User: Which surface of the UPF0102 protein DBX44_08940 does this nanobody cover?

Target: MNERGRQGEDCAARFLERKGYRILARNYRTRFGEIDLIAQQGEFLAFVEVKTRTENGWGRPAEAVSAAKQRRILLAAQEYLQLVACEWQPRFDVVEIITARGVPFLPRQIHHLEDAFCLPQGW

Starting nanobody: QLQLVESGGGLVQAGGSLRLSCTASGSAYIMGWFRQGPGKEREFVASIDFYTGTTYYVDSVKGRFTISRDNAKNTLYLQMNSLKSEDTAVYYCAALTFTSDGLEEHWGKGTRVTVSS

The predicted pose of the binder on its target:
């Protein structure tokens, strides 16, 4: 993971903690995929993908996690749930960090998209 | 509302030094300095992550300016050495805090630095 990715992940983790989440894991790796953050609040266990991008002047396209990436996240989450017996409801989230142009790393906006994609059938 | 109070500005000869301070009324995630010279837009100078101590500088000040922090006092410093006439500007302290919905920017009123030849 590059420097900007690490900085974005740190930012997202602190933002989620400020929202009341407890960070259970960072960079949870399996042979099938990696989950950037695993966080818990209330009844939910959130598997979080962090996206960091620089703001631009022409408006912002919607960003989606690709189907292939969703599959890898879901497989990694399944492994986590098998190892960590819990009763929390799994949820798949995206945190998008938008940084300023012309400076090294300065967050300007954070968007937390709860339940950004669904569990597959048979989960 | 986070309050930011700058100090340390003044008149100095080229080649001289000044140290700016900014005291925050509470904790911040990132703090930094911006400046606005005569007839120019406000520009980034330097920043520091208050959790990790990681620093960033605009190229024109690297090697001459040093940003630092005192977390216990919620205070940001900018040591400015080898000052040039181009460094003449109003220097603004800025802070970034987390909210439940994102981020909030806070700005000080500024402190004037004048570098005479």
């Amino acid at each position: 993971m590059n420097e900007r990715g690490r900085q974005g992940e740190d930012c997202a983790a602190r933002f989620l903690e400020r929202k009341g989440y407890r960070i259970l894991a960072r960079n949870y790796r399996t042979r099938f995929g990696e989950i950037d953050l695993i966080a818990q609040q209330g009844e939910f266990l959130a598997f979080v993908e962090v996206k960091t991008r620089t703001e631009n002047g022409w408006g912002r396209p919607a960003e989606a996690v690709s189907a292939a990436k969703q599959r890898r996240i879901l497989l990694a989450a399944q492994e986590y749930l098998q190892l960590v017996a819990c009763e929390w409801q799994p949820r798949f989230d995206v945190v998008e960090i938008i940084t300023a142009r012309g400076v090294p790393f300065l967050p300007r906006q954070i968007h937390h998209l709860e339940d950004a994609f669904c569990l597959p059938q048979g989960w | 509302q986070l309050q930011l109070v700058e100090s340390g500005g003044g008149l100095v000869q080229a080649g001289g030094s000044l140290r700016l301070s900014c005291t925050a009324s509470g904790s911040a995630y990132i703090m930094g300095w911006f400046r606005q010279g005569p007839g120019k837009e406000r520009e980034f100078v330097a920043s520091i992550d208050f959790y990790t101590g990681t620093t960033y500088y605009v190229d024109s000040v690297k090697g001459r300016f040093t940003i630092s922090r005192d977390n216990a006092k919620n205070t940001l410093y900018l040591q400015m050495n080898s000052l040039k006439s181009e460094d003449t500007a109003v220097y603004y302290c800025a802070a970034l805090t987390f909210t439940s919905d994102g981020l909030e920017e806070h700005w000080g009123k500024g402190t004037r630095v004048t570098v005479s030849s």

Expert: It covers a helical face that includes target Q7, C11, R14, F15 and R18, the loop from V103 to P107, and the strand from R108 to I110. Numbering is sequential along each chain, with no antibody scheme. All structures and binding effects here are computed, not measured.

User: What does the binder substitution T54I do?

Expert: T54, in CDR2, has no steady target contact. Predicted affinity is higher with isoleucine, making this the best design so far. I54 grazes target Q7, and binder Y56 now packs against Q7 too, suggesting a snugger fit there.

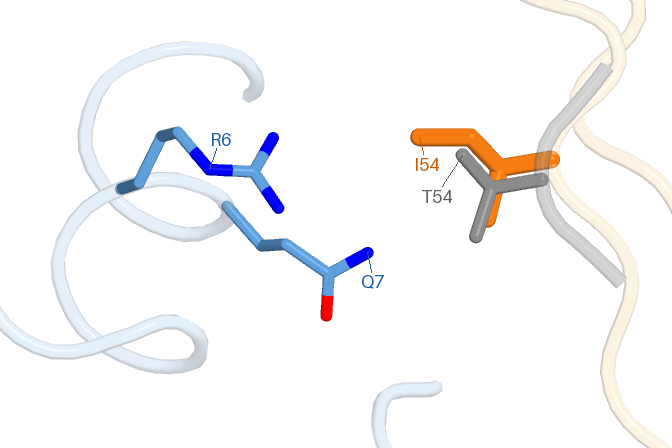
T54I near target R6 and Q7, with the old side chain gray, the new one orange and target residues blue. Dashes in these pictures mark polar contacts in a single prediction; the discussion ignores those that don't recur across predictions.

User: With I54 kept, what about F98K?

Expert: F98, in CDR3, nestles among target C11, R14, F15, R18 and I110. The calculation strongly disfavors lysine and finds no reliable pose. A positive charge probably suits neither the nonpolar contacts nor the two arginines.

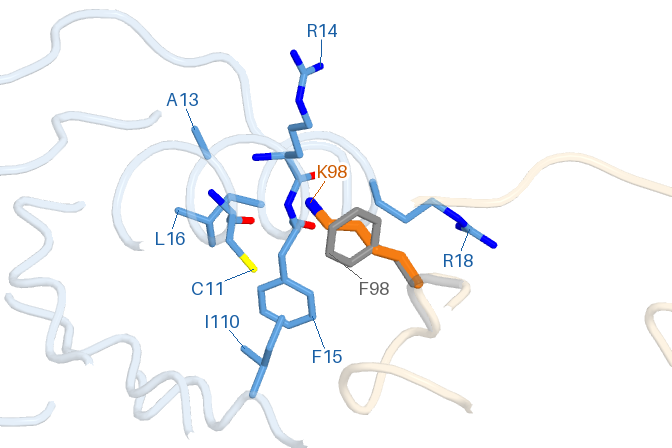
F98K overlaid on the earlier pose, with target C11, R14, F15, R18 and I110.

User: And an aromatic replacement, F98W?

Expert: This enlarges the ring lying against the same helix. Predicted affinity is much lower, and the binder's placement becomes uncertain. The site may be too tight for an indole.

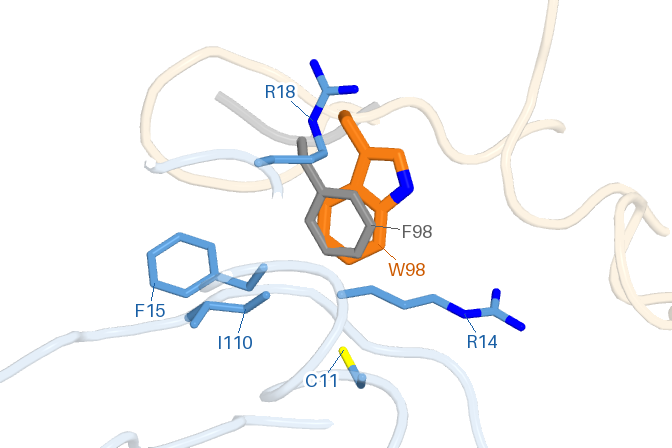
F98W with target C11, R14, F15, R18 and I110.

User: How does L103N fare?

Expert: L103, also in CDR3, lies along target P107, R108, Q109 and I110. The variant is heavily disfavored, with no dependable pose. A polar amide likely cannot reproduce leucine's hydrophobic packing.

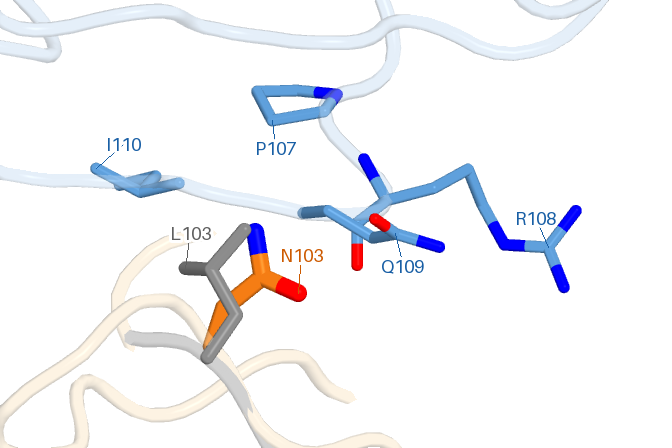
L103N overlaid on the earlier pose, with target P107 through I110.

User: What happens with I54Q?

Expert: I54 lightly touches target Q7. Glutamine gives lower predicted affinity than the best design so far. It holds no steady contact, and although binder I30 gains packing on target P107, that apparently does not compensate.

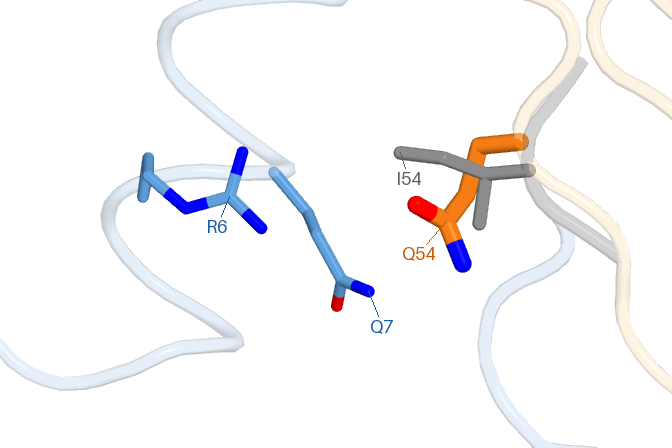
I54Q near target R6 and Q7.

User: What about G102T?

Expert: Binder G102 just reaches target F15 and I110. Threonine is strongly disfavored, and the complex cannot be modelled confidently. The loop may need glycine's small size or its backbone freedom.

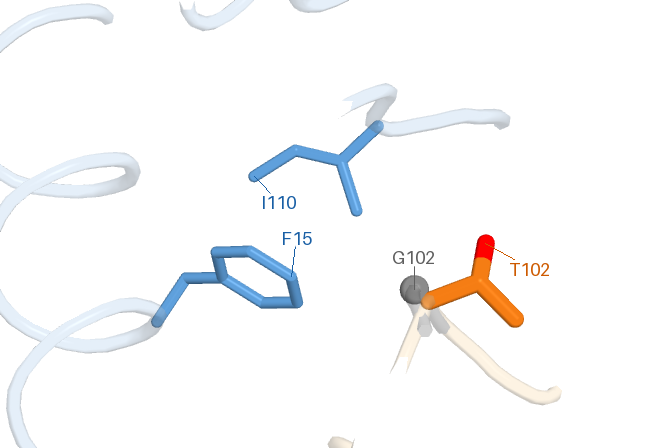
G102T beside target F15 and I110.

User: Suppose Y51F and F98Y come together?

Expert: Y51 in CDR2 rests on target R14, which also lines the F98 site. Predicted affinity is far lower, with no trustworthy pose. One ring loses a hydroxyl while the other gains one, and either change could be responsible.

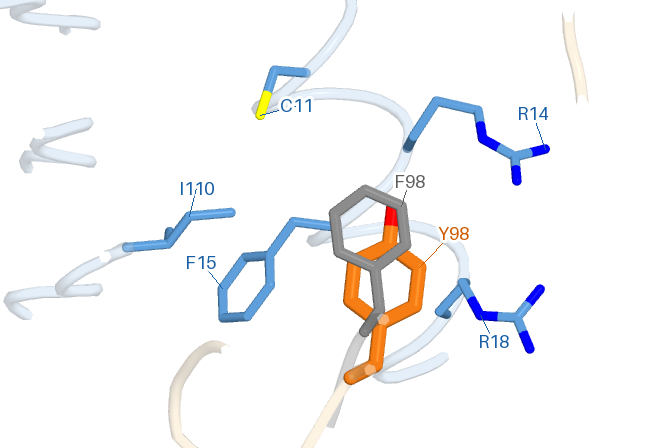
F98Y with target C11, R14, F15, R18 and I110.

User: How about I54A?

Expert: This trims the side chain that brushes target Q7. The calculation disfavors it. Alanine, like threonine and glutamine, makes no lasting contact, so the position seems to prefer nonpolar bulk.

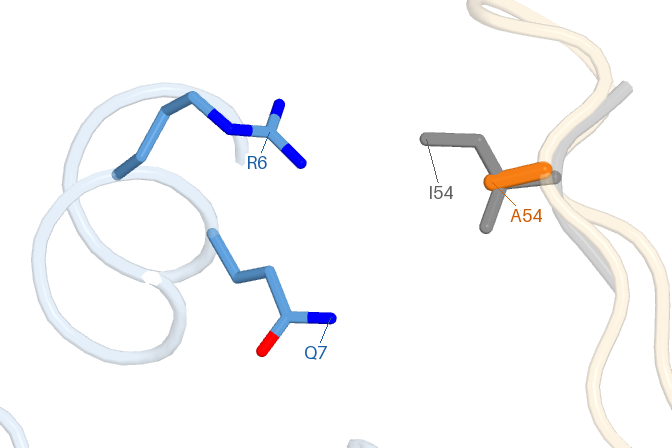
I54A near target R6 and Q7.

User: And L103W?

Expert: The leucine spans target P107 through I110. With tryptophan, predicted affinity is much lower and no clear pose emerges. Taken with asparagine, this suggests that both shape and hydrophobicity matter.

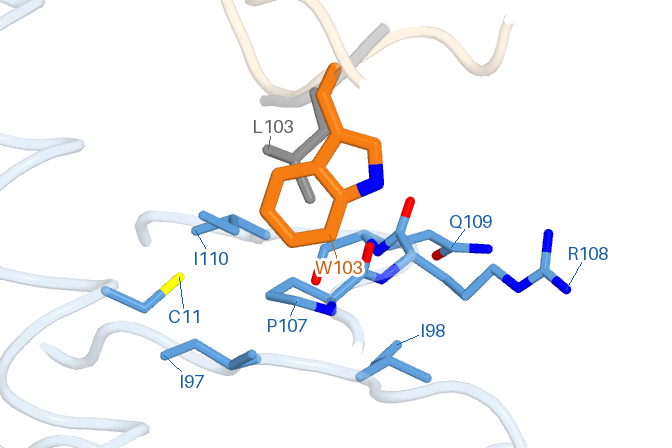
L103W with target C11, I97, I98 and P107 through I110.

User: What does pairing I30V with Y51F do?

Expert: I30 in CDR1 skims target L106 and P107, while Y51 leans on target R14. The pair is strongly disfavored, leaving the pose unresolved. Both variants containing Y51F fare badly, which casts suspicion on losing the hydroxyl, but neither isolates it.

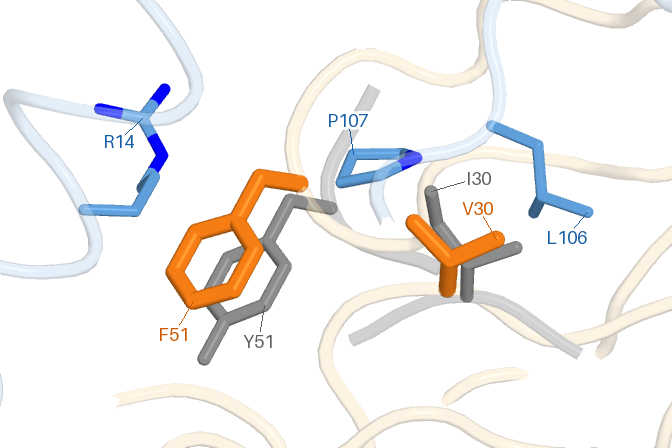
Y51F and I30V with target R14, L106 and P107.

User: What about Y29I with T97S?

Expert: Binder Y29 bridges target C11 and P107, whereas T97 has no steady partner on the target. Predicted affinity is far lower, without a reliable placement. Losing the bridging ring is a plausible cause, though serine could also unsettle CDR3.

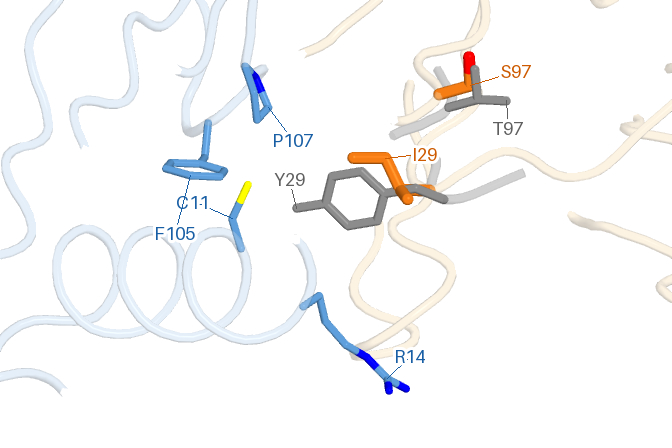
Y29I and T97S with target C11, R14, F105 and P107.

User: How does L96W compare?

Expert: Binder L96 sits against target P107. Predicted affinity is about the same, so leucine stays. W96 contacts target L106 instead and binder I30 picks up P107, while binder Y56 loses its packing on target Q7. These shifts may cancel out.

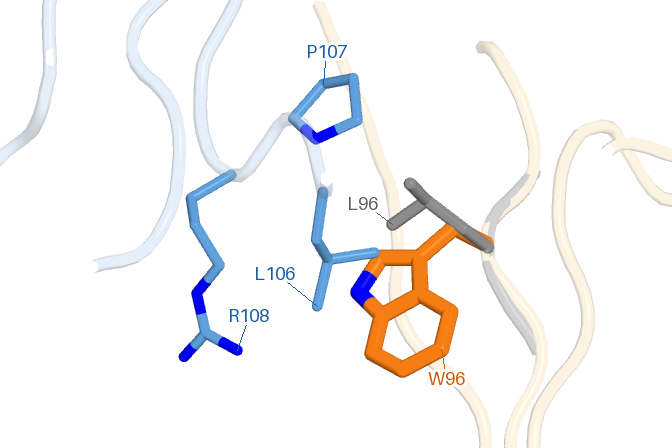
L96W beside target L106, P107 and R108.

User: What does F98D do?

Expert: The ring's contacts include target R14 and R18 alongside C11, F15 and I110. Aspartate is heavily disfavored and yields no convincing pose. Despite the arginines, this site appears to want a fitted nonpolar ring more than an opposite charge.

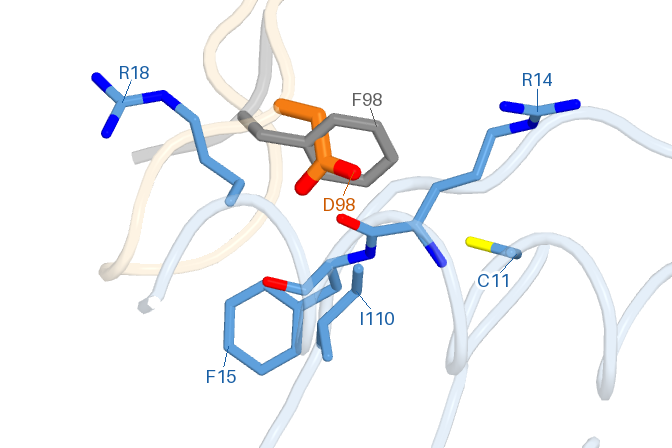
F98D overlaid on the earlier pose, with target C11, R14, F15, R18 and I110.

User: And S100A?

Expert: S100 in CDR3 makes glancing contact with target F15 and K19. The calculation is essentially indifferent, so the substitution is not kept. Alanine touches both just as lightly, suggesting that the hydroxyl adds little.

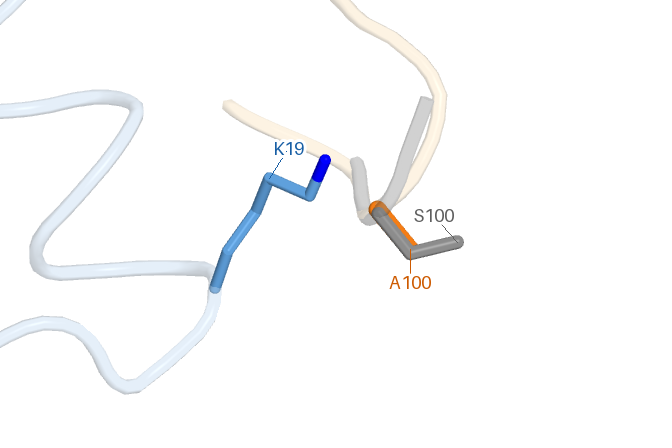
S100A near target K19.

User: What happens with Y56H?

Expert: Binder Y56 hydrogen-bonds to target Q7 and packs against Q7, P104 and F105. Predicted affinity is roughly unchanged, and tyrosine stays. Histidine retains the hydrogen bond and the P104 contact, which may be the parts that matter most.

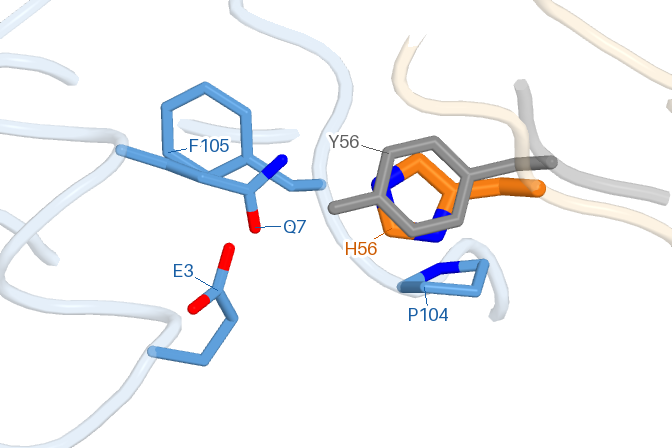
Y56H with target E3, Q7, P104 and F105.

User: And Y56F together with L96P?

Expert: Y56 supplies that bond to target Q7, and L96 covers target P107. This variant is strongly disfavored, and its pose is uncertain. Phenylalanine cannot make the hydrogen bond and proline may distort the base of CDR3, but their effects cannot be separated.

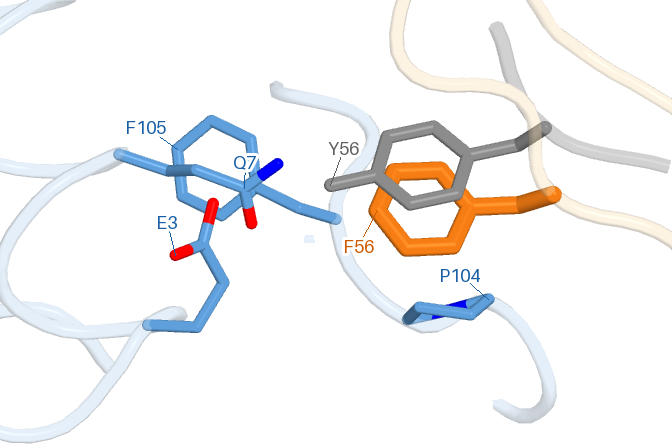
Y56F with target E3, Q7, P104 and F105.

User: What about T55I?

Expert: T55, between binder I54 and Y56, has no steady target contact. The calculation favors isoleucine, which joins I54 in the best design so far. I55 makes no steady contact either, so the contacts do not explain the gain.

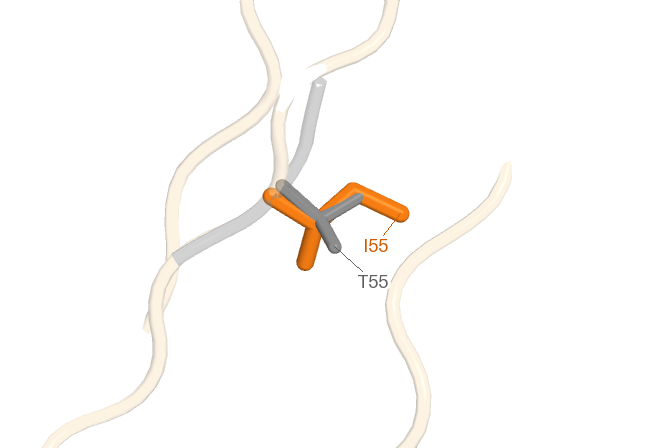
T55I, with no target residue close enough to draw.

User: On that background, what do S100V and D101W do?

Expert: S100 brushes target F15 and K19, and D101 brushes target F15 and I110. Predicted affinity is higher, and both substitutions are kept. V100 now packs against K19, while W101 still touches F15 and I110 only lightly. Valine may suit lysine's hydrocarbon stem, and removing a charge beside nonpolar residues may help, but neither substitution can be credited alone.

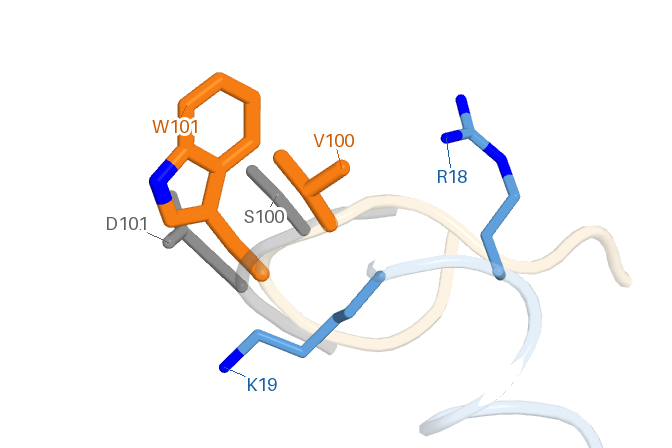
S100V and D101W near target R18 and K19.

User: Which design is best overall?

Expert: The one carrying T54I, T55I, S100V and D101W has much higher predicted affinity than the start, and a confidently modelled interface.

Its sequence: QLQLVESGGGLVQAGGSLRLSCTASGSAYIMGWFRQGPGKEREFVASIDFYTGIIYYVDSVKGRFTISRDNAKNTLYLQMNSLKSEDTAVYYCAALTFTVWGLEEHWGKGTRVTVSS

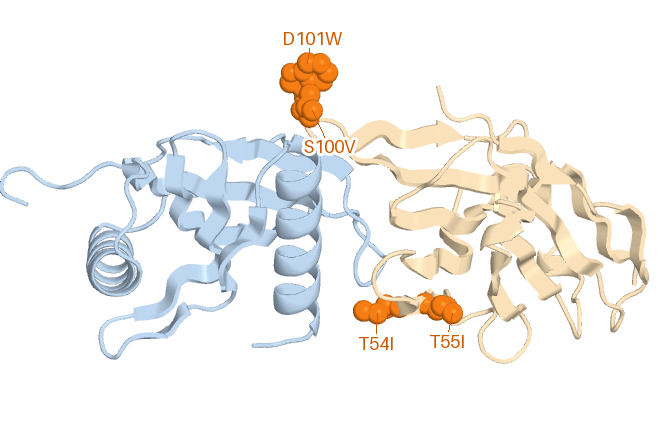
The whole final complex, with the target pale blue, the binder pale orange and side chains that differ from the start as orange spheres.

User: What does this target want from a binder?

Expert: The predictions favor closely fitted nonpolar side chains at the center: binder F98 against the target helix and I110, and L103 along target P107 through I110, with glycine at binder position 102. Around them, the favored design keeps binder Y29 across target C11 and P107, Y51 on target R14, and E105 in a salt bridge with target R108, though no variant tests these individually. Binder position 56 accepts tyrosine or histidine, both hydrogen-bonding to target Q7, and position 96 accepts leucine or tryptophan.

At the binder's rim, the predictions favor isoleucine at 54 and 55, and V100 paired with W101. They argue against charge or extra bulk at 98, asparagine or tryptophan at 103, threonine at 102, and small or polar side chains at 54.